The target is a cupin domain-containing protein from Deinococcus, with this sequence: MPKPEFKVVSAHAFIPPPLPATVQVEQDVLDLPAGICTGFHHHGGSGIETVLTGEVIVETRATATTPASSKTYKAGEAYVYPAGDVHNFCNMTTLPASYTAVLLLPNGAAPTTPDE

The binder is an antibody Fv, numbered sequentially along each chain, which starts as: VH: EVQLVQSGAEVKKPGSSVKVSCKASGYIDTNLYIHWVRQAPGQGLEWIGYIQVSSGKTKYAQKFQGRVTLTSDKSTSTAYMELSSLRSEDTAVYYCARLNRQKRALDVWGQGTTVTVSS VL: DIQMTQSPSSLSASVGDRVTITCRASEHIDFMLSWYQQKPGKVPKLLIYNAKFLYEGVPSRFSGSGSGTDFTLTISSLQPEDVATYYCQHRFDGTYTFGQGTRLEIK

Predicted complex (target, then binder):
């Protein structure tokens, strides 16, 4: 049997763009059932979303400087994005998935806005 | 349970316009997206575009860009499709359908509106 | 634009047969495909979403498979009420183009 020990399972950091003196930090824990997507949306602030269990596919829309993408994130991996990044999270496995989201919202910024 | 009810059949002359309505009722979240799909007699389904009812944001299939206009009235949860410069090839049944944003598919369909374009 | 090509364009099969209908995308679309059934004189009805997930209320004899460019709708044991035209639809890049349809008849 392996010995009990503390260890860091995953750790992520990012440098946001300049923020106002006061920001709201929002943290969510999200459940994503098998076969379900969030729908395309964006956030009024930059953020990071870390997969806790299962797998999540992140779809992004093409921009003037980047092509559309689709990438799988497994438990412990994170997707980091600027404000306005249009993305869709999907669980294409047969098991439930979960993830956290941490958003840095400038004053008055909408947390989430749908984009289809 | 969401239901979509469309306006009645239209008979139009070439060169005119038609405006079809699609009213959503039942349980409706704030992110209602209505797609428009047409089907000419004996032909397949053809996607026209969609509208996000609360914001008025639209996307059009390239074939219809410039001839179709999608609008909405969020207070009545109603979407409208207007097709201009009608030709005989526009004779079709026009459907509206709700996008299930989580399943990413059109899961609720209106009854269809027959538009006949003839001289 | 991404084109969706269905095969065959039409087919006849007997009750109880295993029926397979294919859909090919001109570009890689991952899992971003749905299947619809349209019975004669009826509005279309969702069968399969995200390539392989069965929509609620759809009989378990229907299944979907594939990813990337090649997708298959299967009816494990054809029933008389399955007489319909079947359409695939992609949703890649925010456009929602249908295949040309496959007409299925009972022999």
């Amino acid at each position: 049997m392996p010995k009990p020990e503390f260890k860091v399972v995953s750790a992520h950091a990012f440098i946001p763009p300049p923020l106002p003196a006061t920001v709201q930090v929002e943290q969510d824990v999200l459940d994503l059932p098998a076969g379900i997507c969030t729908g395309f949306h964006h956030h009024g602030g930059s953020g990071i979303e870390t997969v806790l269990t299962g797998e999540v596919i992140v779809e992004t829309r093409a921009t003037a400087t980047t092509p559309a993408s689709s990438k799988t994130y497994k438990a412990g991996e994170a997707y980091v994005y600027p404000a306005g990044d249009v993305h869709n999270f999907c669980n294409m496995t047969t098991l439930p998935a979960s993830y956290t989201a941490v958003l840095l919202l400038p004053n008055g910024a909408a947390p989430t806005t749908p984009d289809e | 349970e969401v239901q979509l009810v469309q306006s009645g059949a239209e008979v139009k002359k070439p060169g005119s316009s038609v405006k079809v309505s699609c009213k959503a009722s039942g349980y409706i979240d704030t992110n209602l997206y209505i797609h428009w799909v047409r089907q000419a007699p004996g032909q397949g389904l053809e996607w026209i575009g969609y509208i996000q009812v609360s914001s008025g944001k639209t996307k059009y299939a390239q074939k219809f860009q410039g001839r179709v206009t999608l609008t909405s009235d969020k207070s009545t949860s109603t979407a409208y499709m207007e097709l201009s410069s009608l030709r005989s090839e526009d004779t079709a049944v026009y459907y509206c359908a709700r996008l299930n944003r989580q399943k990413r598919a059109l899961d609720v369909w209106g009854q269809g509106t027959t538009v006949t374009v003839s001289s | 634009d991404i084109q969706m090509t269905q095969s065959p364009s039409s087919l006849s099969a007997s009750v109880g047969d295993r029926v397979t209908i294919t859909c090919r995308a001109s570009e890689h679309i991952d899992f971003m495909l749905s299947w619809y059934q349209q019975k004669p004189g009826k509005v279309p009805k969702l069968l399969i979403y995200n390539a392989k997930f069965l929509y609620e209320g759809v009989p378990s004899r229907f299944s979907g498979s594939g990813s990337g460019t090649d997708f298959t709708l299967t009816i494990s044991s054809l029933q008389p009420e399955d007489v319909a035209t079947y359409y695939c639809q992609h949703r890649f890049d925010g456009t929602y183009t249908f295949g040309q349809g496959t007409r299925l008849e009972i022999k």

The site on the target takes in the stretch from A34 to H41, strand residues such as I57, E59 and S70, loops around A62, A68 and M92, and the tail of P114, D115 and E116. All structures and binding effects here are a prediction model's presumably reasonable guesses, not measurements.

## Mutant 1: heavy-chain Q102Y

Against the target, heavy-chain Q102Y makes for a worse predicted binder. Tyrosine keeps glutamine's backbone hydrogen bond with target C37 but rests on T38 instead of I36. Next door, heavy-chain R101 loses its hydrogen bond to target F40 and its salt bridge to E116, so the ring may disturb the loop. The starting sequence remains the working design.

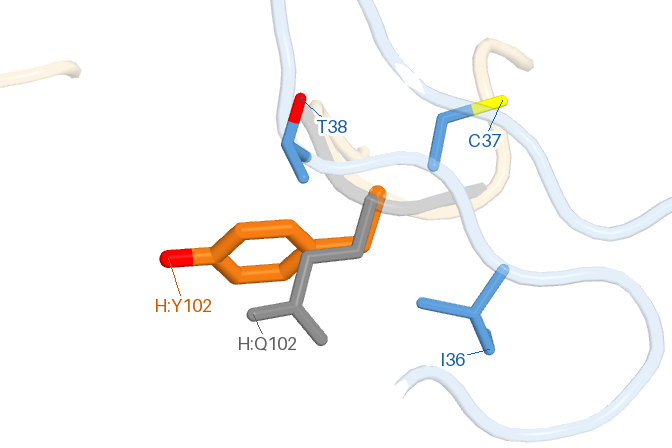
Heavy-chain Q102Y beside target I36, C37 and T38, with the old side chain gray, the new one orange and the target blue. Throughout, dashed lines are the polar contacts of just the one model drawn; only those that persist from model to model count as bonds in the text.

## Mutant 2: heavy-chain R104M

According to the structural model, heavy-chain R104M greatly increases binding. Arginine touches target C37 and forms a salt bridge with E116. Methionine gives up the bridge and lies against both C37 and F40, suggesting that this spot suits a flexible, nonpolar side chain better than a charge.

Elsewhere, heavy-chain Y33 gains a hydrogen bond to the target's D115 backbone and light-chain F92 reaches target A68, while heavy-chain K103 leaves target I36. This mutant becomes the working design.

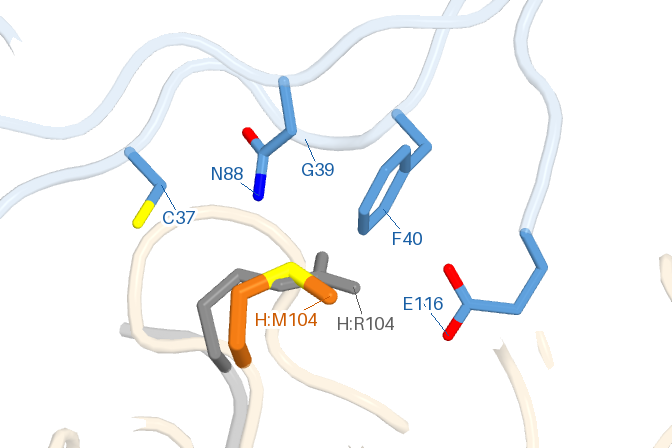
Heavy-chain R104M with target C37, F40 and E116.

## Mutant 3: heavy-chain K57N

The predicted effect of heavy-chain K57N is about neutral, and the swap is not kept. Lysine, in CDR-H2, forms a salt bridge with target D115, whereas asparagine finds no lasting partner. The bridge apparently adds little, as is common where water competes for charges.

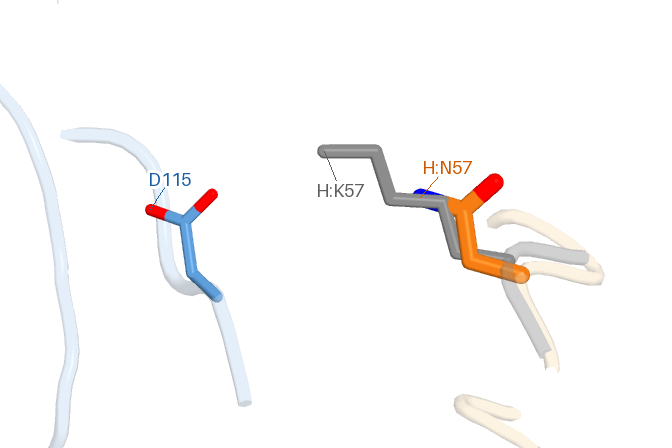
Heavy-chain K57N near target D115.

## Mutant 4: light-chain M32Y

What light-chain M32Y does, basically, is leave predicted binding as it was. In CDR-L1, methionine touches target E59; tyrosine also reaches M92 and hydrogen-bonds to S70. Losses elsewhere, including the bridge from heavy-chain K57 to target D115, may offset these gains. Methionine stays.

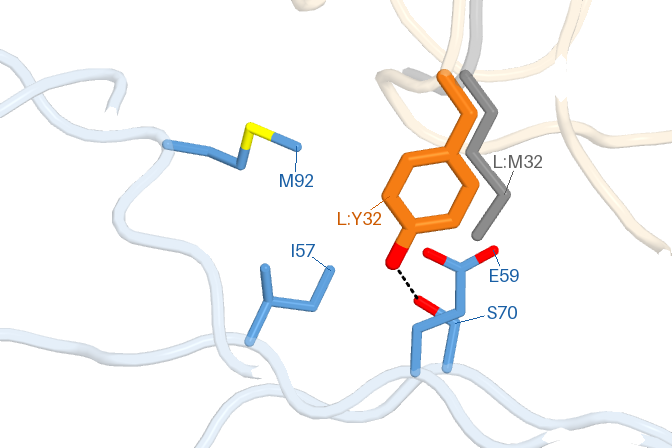
Light-chain M32Y among target I57, E59, S70 and M92.

## Mutant 5: light-chain N50Q

Light-chain N50Q makes for an essentially unchanged binder in the model and is set aside. Either amide lets this CDR-L2 position lean on target M92. Light-chain F92 and D93 lose their hold around target A62 and A68, at little apparent cost.

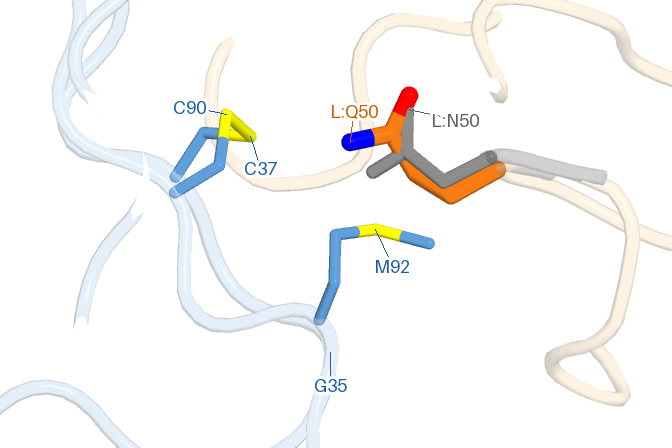
Light-chain N50Q with target G35, C37, C90 and M92.

## Mutant 6: heavy-chain R101K/light-chain D30E

According to the model, heavy-chain R101K/light-chain D30E sharply decreases binding, and the pair is dropped. In CDR-H3, arginine has hydrogen bonds with the target backbone at G39 and F40; lysine still touches G39 but bonds to the D115 backbone instead. Glutamate preserves aspartate's bond to target S70. The contacts point toward the lysine, although the two effects cannot be separated.

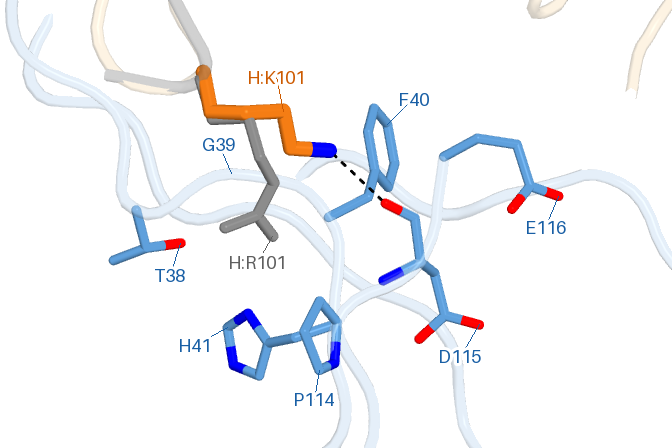
Heavy-chain R101K with target G39, F40 and D115.

## Mutant 7: light-chain F53L/D93F

The computed effect of light-chain F53L/D93F is strongly detrimental. Leucine, in CDR-L2, still meets target G35 and M92, though it lacks the ring's broad face. In CDR-L3, phenylalanine keeps aspartate's contact with target A68 but not its bond to the A62 backbone. Light-chain K52 also loses its bond to target M92. Either swap could be responsible, and neither is kept.

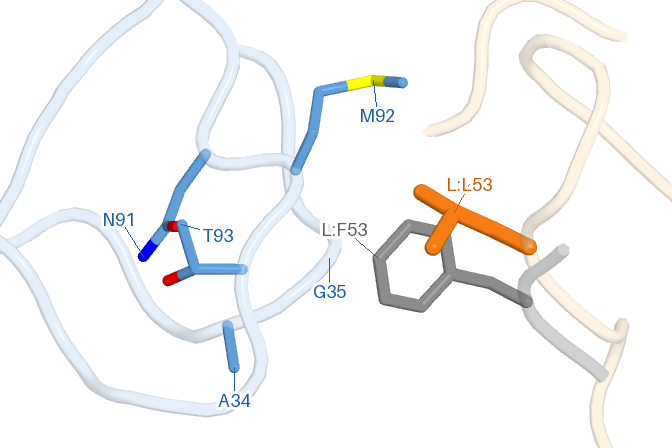
Light-chain F53L beside target G35 and M92.

## Mutant 8: heavy-chain R101L

What heavy-chain R101L does is greatly reduce predicted binding. Leucine settles against target E116, abandoning arginine's hydrogen bonds with the G39 and F40 backbone. This single swap suggests that arginine's reach and polar tip help fasten CDR-H3 to that target loop. Arginine stays.

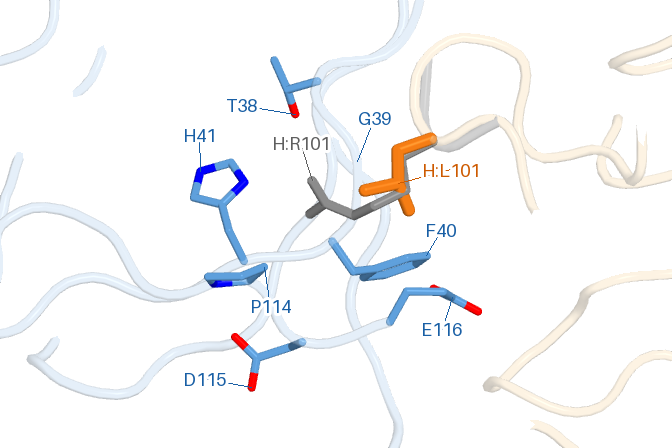
Heavy-chain R101L with target G39, F40 and E116.

## Mutant 9: heavy-chain Q52K/light-chain M32A

Heavy-chain Q52K/light-chain M32A makes for much the same predicted binder and is not adopted. Glutamine only grazes target P114, while lysine hydrogen-bonds to its backbone. Alanine gives up most of methionine's contact with target E59. Gain and loss may cancel, or both may be minor.

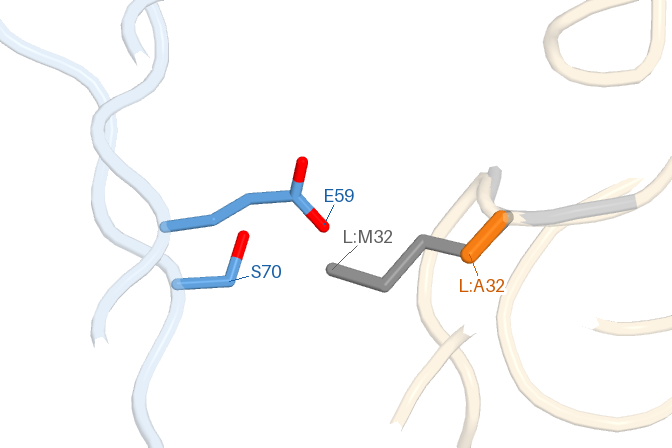
Light-chain M32A near target E59 and S70.

## Mutant 10: light-chain D30N

According to the model, light-chain D30N decreases binding, so aspartate stays in CDR-L1. It hydrogen-bonds to target S70, which asparagine hardly reaches. Since the two are alike in size, the likely explanation is that a charged carboxylate accepts the serine's hydrogen bond better than an amide does.

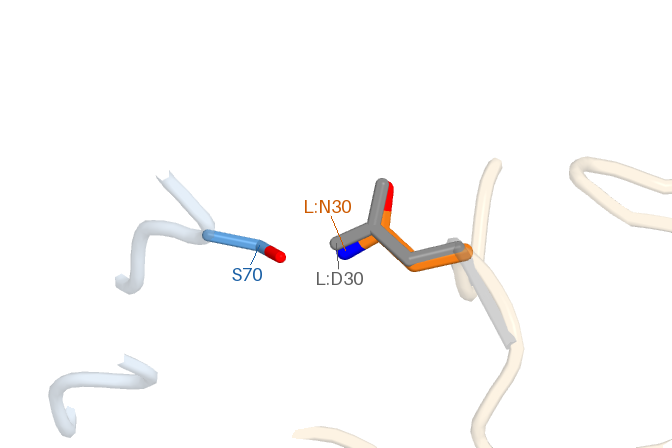
Light-chain D30N beside target S70.

## Mutant 11: light-chain F53M/R91F

The expected effect of light-chain F53M/R91F is severely detrimental, and the pair is discarded. It removes both the ring lying on target G35 and M92 and the CDR-L3 charge paired with target E59. The model cannot place this mutant reliably, so its new contacts are unknown and neither swap can be singled out.

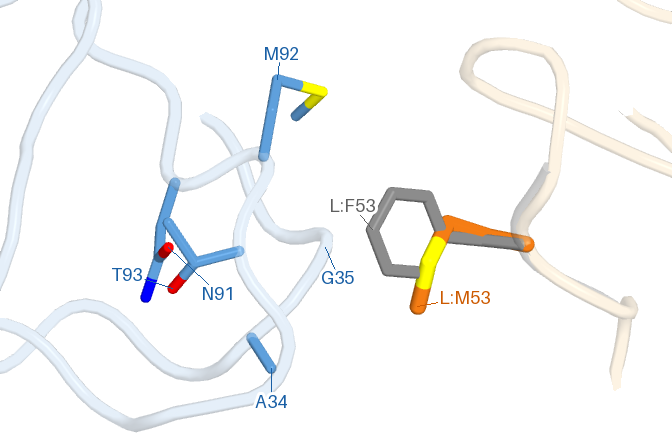
Light-chain F53M, overlaid on the working design's pose, near target G35 and M92.

## Mutant 12: heavy-chain Y33F/light-chain M32F

What heavy-chain Y33F/light-chain M32F does is boost predicted binding. In CDR-H1, losing the hydroxyl removes a bond to the target's D115 backbone, but the ring now touches P114 as well as D115 and E116. Light-chain F32 extends methionine's contact from target E59 to S70 and M92, and light-chain N50 gains a bond to the target's G35 backbone.

Broader packing plausibly helps, but light-chain M32Y makes similar contacts without benefit, and neither swap here is tested alone. Both enter the working design.

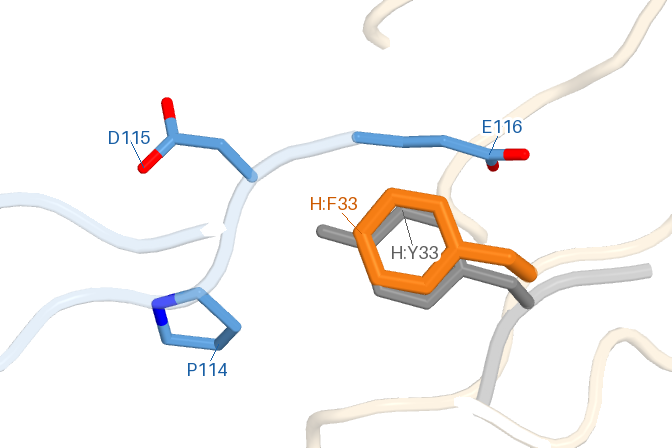
Heavy-chain Y33F with target P114, D115 and E116.

## Mutant 13: heavy-chain K57V

Heavy-chain K57V makes for a roughly unchanged binder in the prediction and is not kept. Lysine now only brushes target D115, and valine makes no stable contact. As with asparagine here, there seems little to lose.

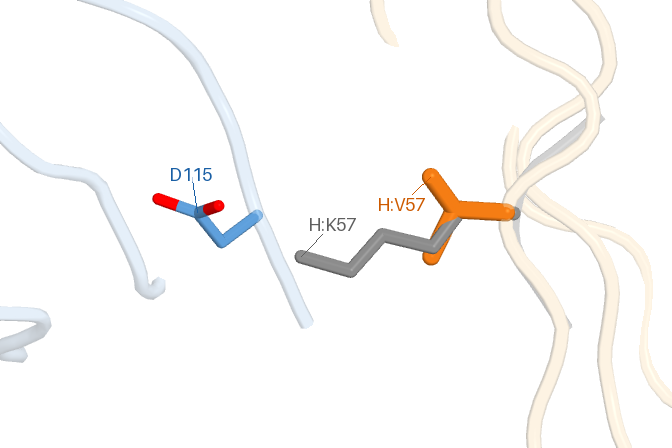
Heavy-chain K57V near target D115.

## Mutant 14: heavy-chain Q52D/R101K

According to the model, heavy-chain Q52D/R101K decreases binding, and the working design stands. Aspartate loses glutamine's faint contact with target P114. Lysine bonds to the target backbone at F40 and D115 but lacks arginine's backbone pairing with G39 and its contact with P114. This fits a preference for arginine, although a new acid near the target's acidic tail could also hurt.

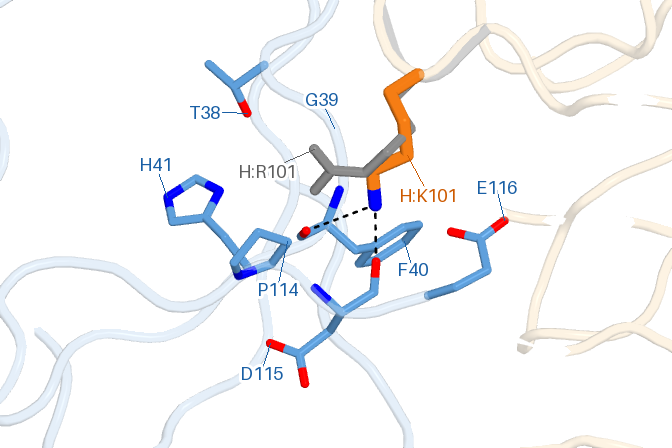
Heavy-chain R101K with target G39, F40, P114 and D115.

## Mutant 15: heavy-chain T30Y/N31T

The modelled effect of heavy-chain T30Y/N31T is about neutral. In CDR-H1, tyrosine brings the previously unengaged position 30 onto target P114, while threonine preserves asparagine's contact with that proline. The added packing brings no evident gain, and neither swap is retained.

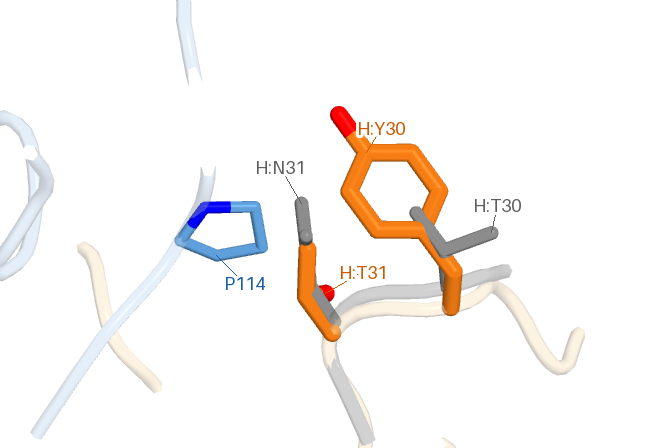
Heavy-chain T30Y/N31T beside target P114.

## Mutant 16: light-chain F32G/Y96R

Light-chain F32G/Y96R basically leaves predicted binding as it was and is not carried forward. Glycine loses the ring's contacts with target E59, S70 and M92, though light-chain F31 picks up target E59 and C90. In CDR-L3, arginine replaces tyrosine's hydrogen bond to target E116 with a salt bridge. These gains may compensate, or the ring may be dispensable.

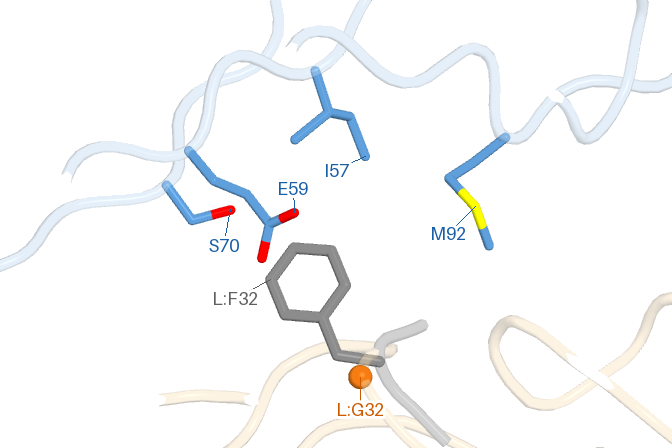
Light-chain F32G with target I57, E59, S70 and M92.

## Mutant 17: light-chain Y96Q

Light-chain Y96Q makes for about the same predicted binder, and tyrosine stays. Glutamine scarcely meets target E116, so tyrosine's hydrogen bond to that residue appears to contribute little.

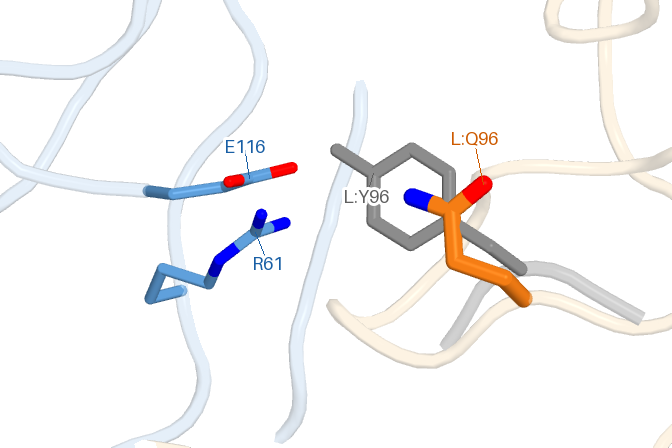
Light-chain Y96Q near target R61 and E116.

## What the target wants

The best design combines heavy-chain Y33F/R104M with light-chain M32F. Its interface is modelled with confidence, and it is predicted to bind far better than the start: VH: EVQLVQSGAEVKKPGSSVKVSCKASGYIDTNLFIHWVRQAPGQGLEWIGYIQVSSGKTKYAQKFQGRVTLTSDKSTSTAYMELSSLRSEDTAVYYCARLNRQKMALDVWGQGTTVTVSS VL: DIQMTQSPSSLSASVGDRVTITCRASEHIDFFLSWYQQKPGKVPKLLIYNAKFLYEGVPSRFSGSGSGTDFTLTISSLQPEDVATYYCQHRFDGTYTFGQGTRLEIK

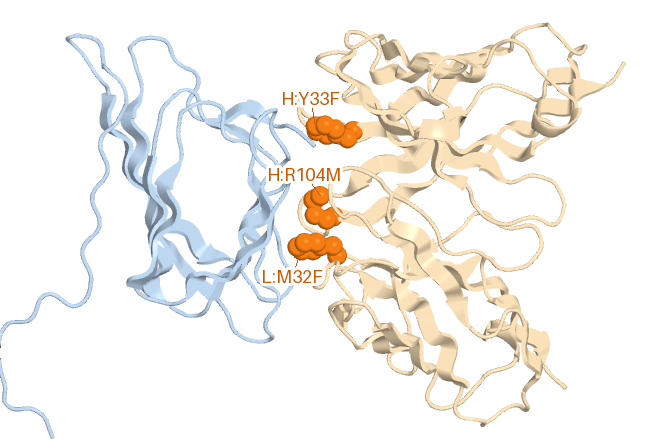
The final complex, with the target pale blue, the binder pale orange, and the side chains of heavy-chain Y33F/R104M and light-chain M32F as orange spheres.

The clearest preferences lie in heavy-chain CDR-H3. The predictions favor nonpolar methionine at 104 against target C37 and F40, arginine at 101 along the target's G39 and F40 backbone, and glutamine over a bulky tyrosine at 102. They also favor a carboxylate at light-chain 30, facing target S70. Phenylalanines at heavy-chain 33, on the target's tail, and light-chain 32, near target E59 and M92, are favored as a pair.

The predictions argue against lysine or leucine at heavy-chain 101 and against neutralizing light-chain D30. Light-chain F53, R91 and D93, which supply a ring, a positive charge and an acid, are safest retained, though that evidence comes only from paired swaps. Heavy-chain 30, 31 and 57 and light-chain 32, 50 and 96 appear more tolerant, and an extra contact there does not by itself promise better predicted binding.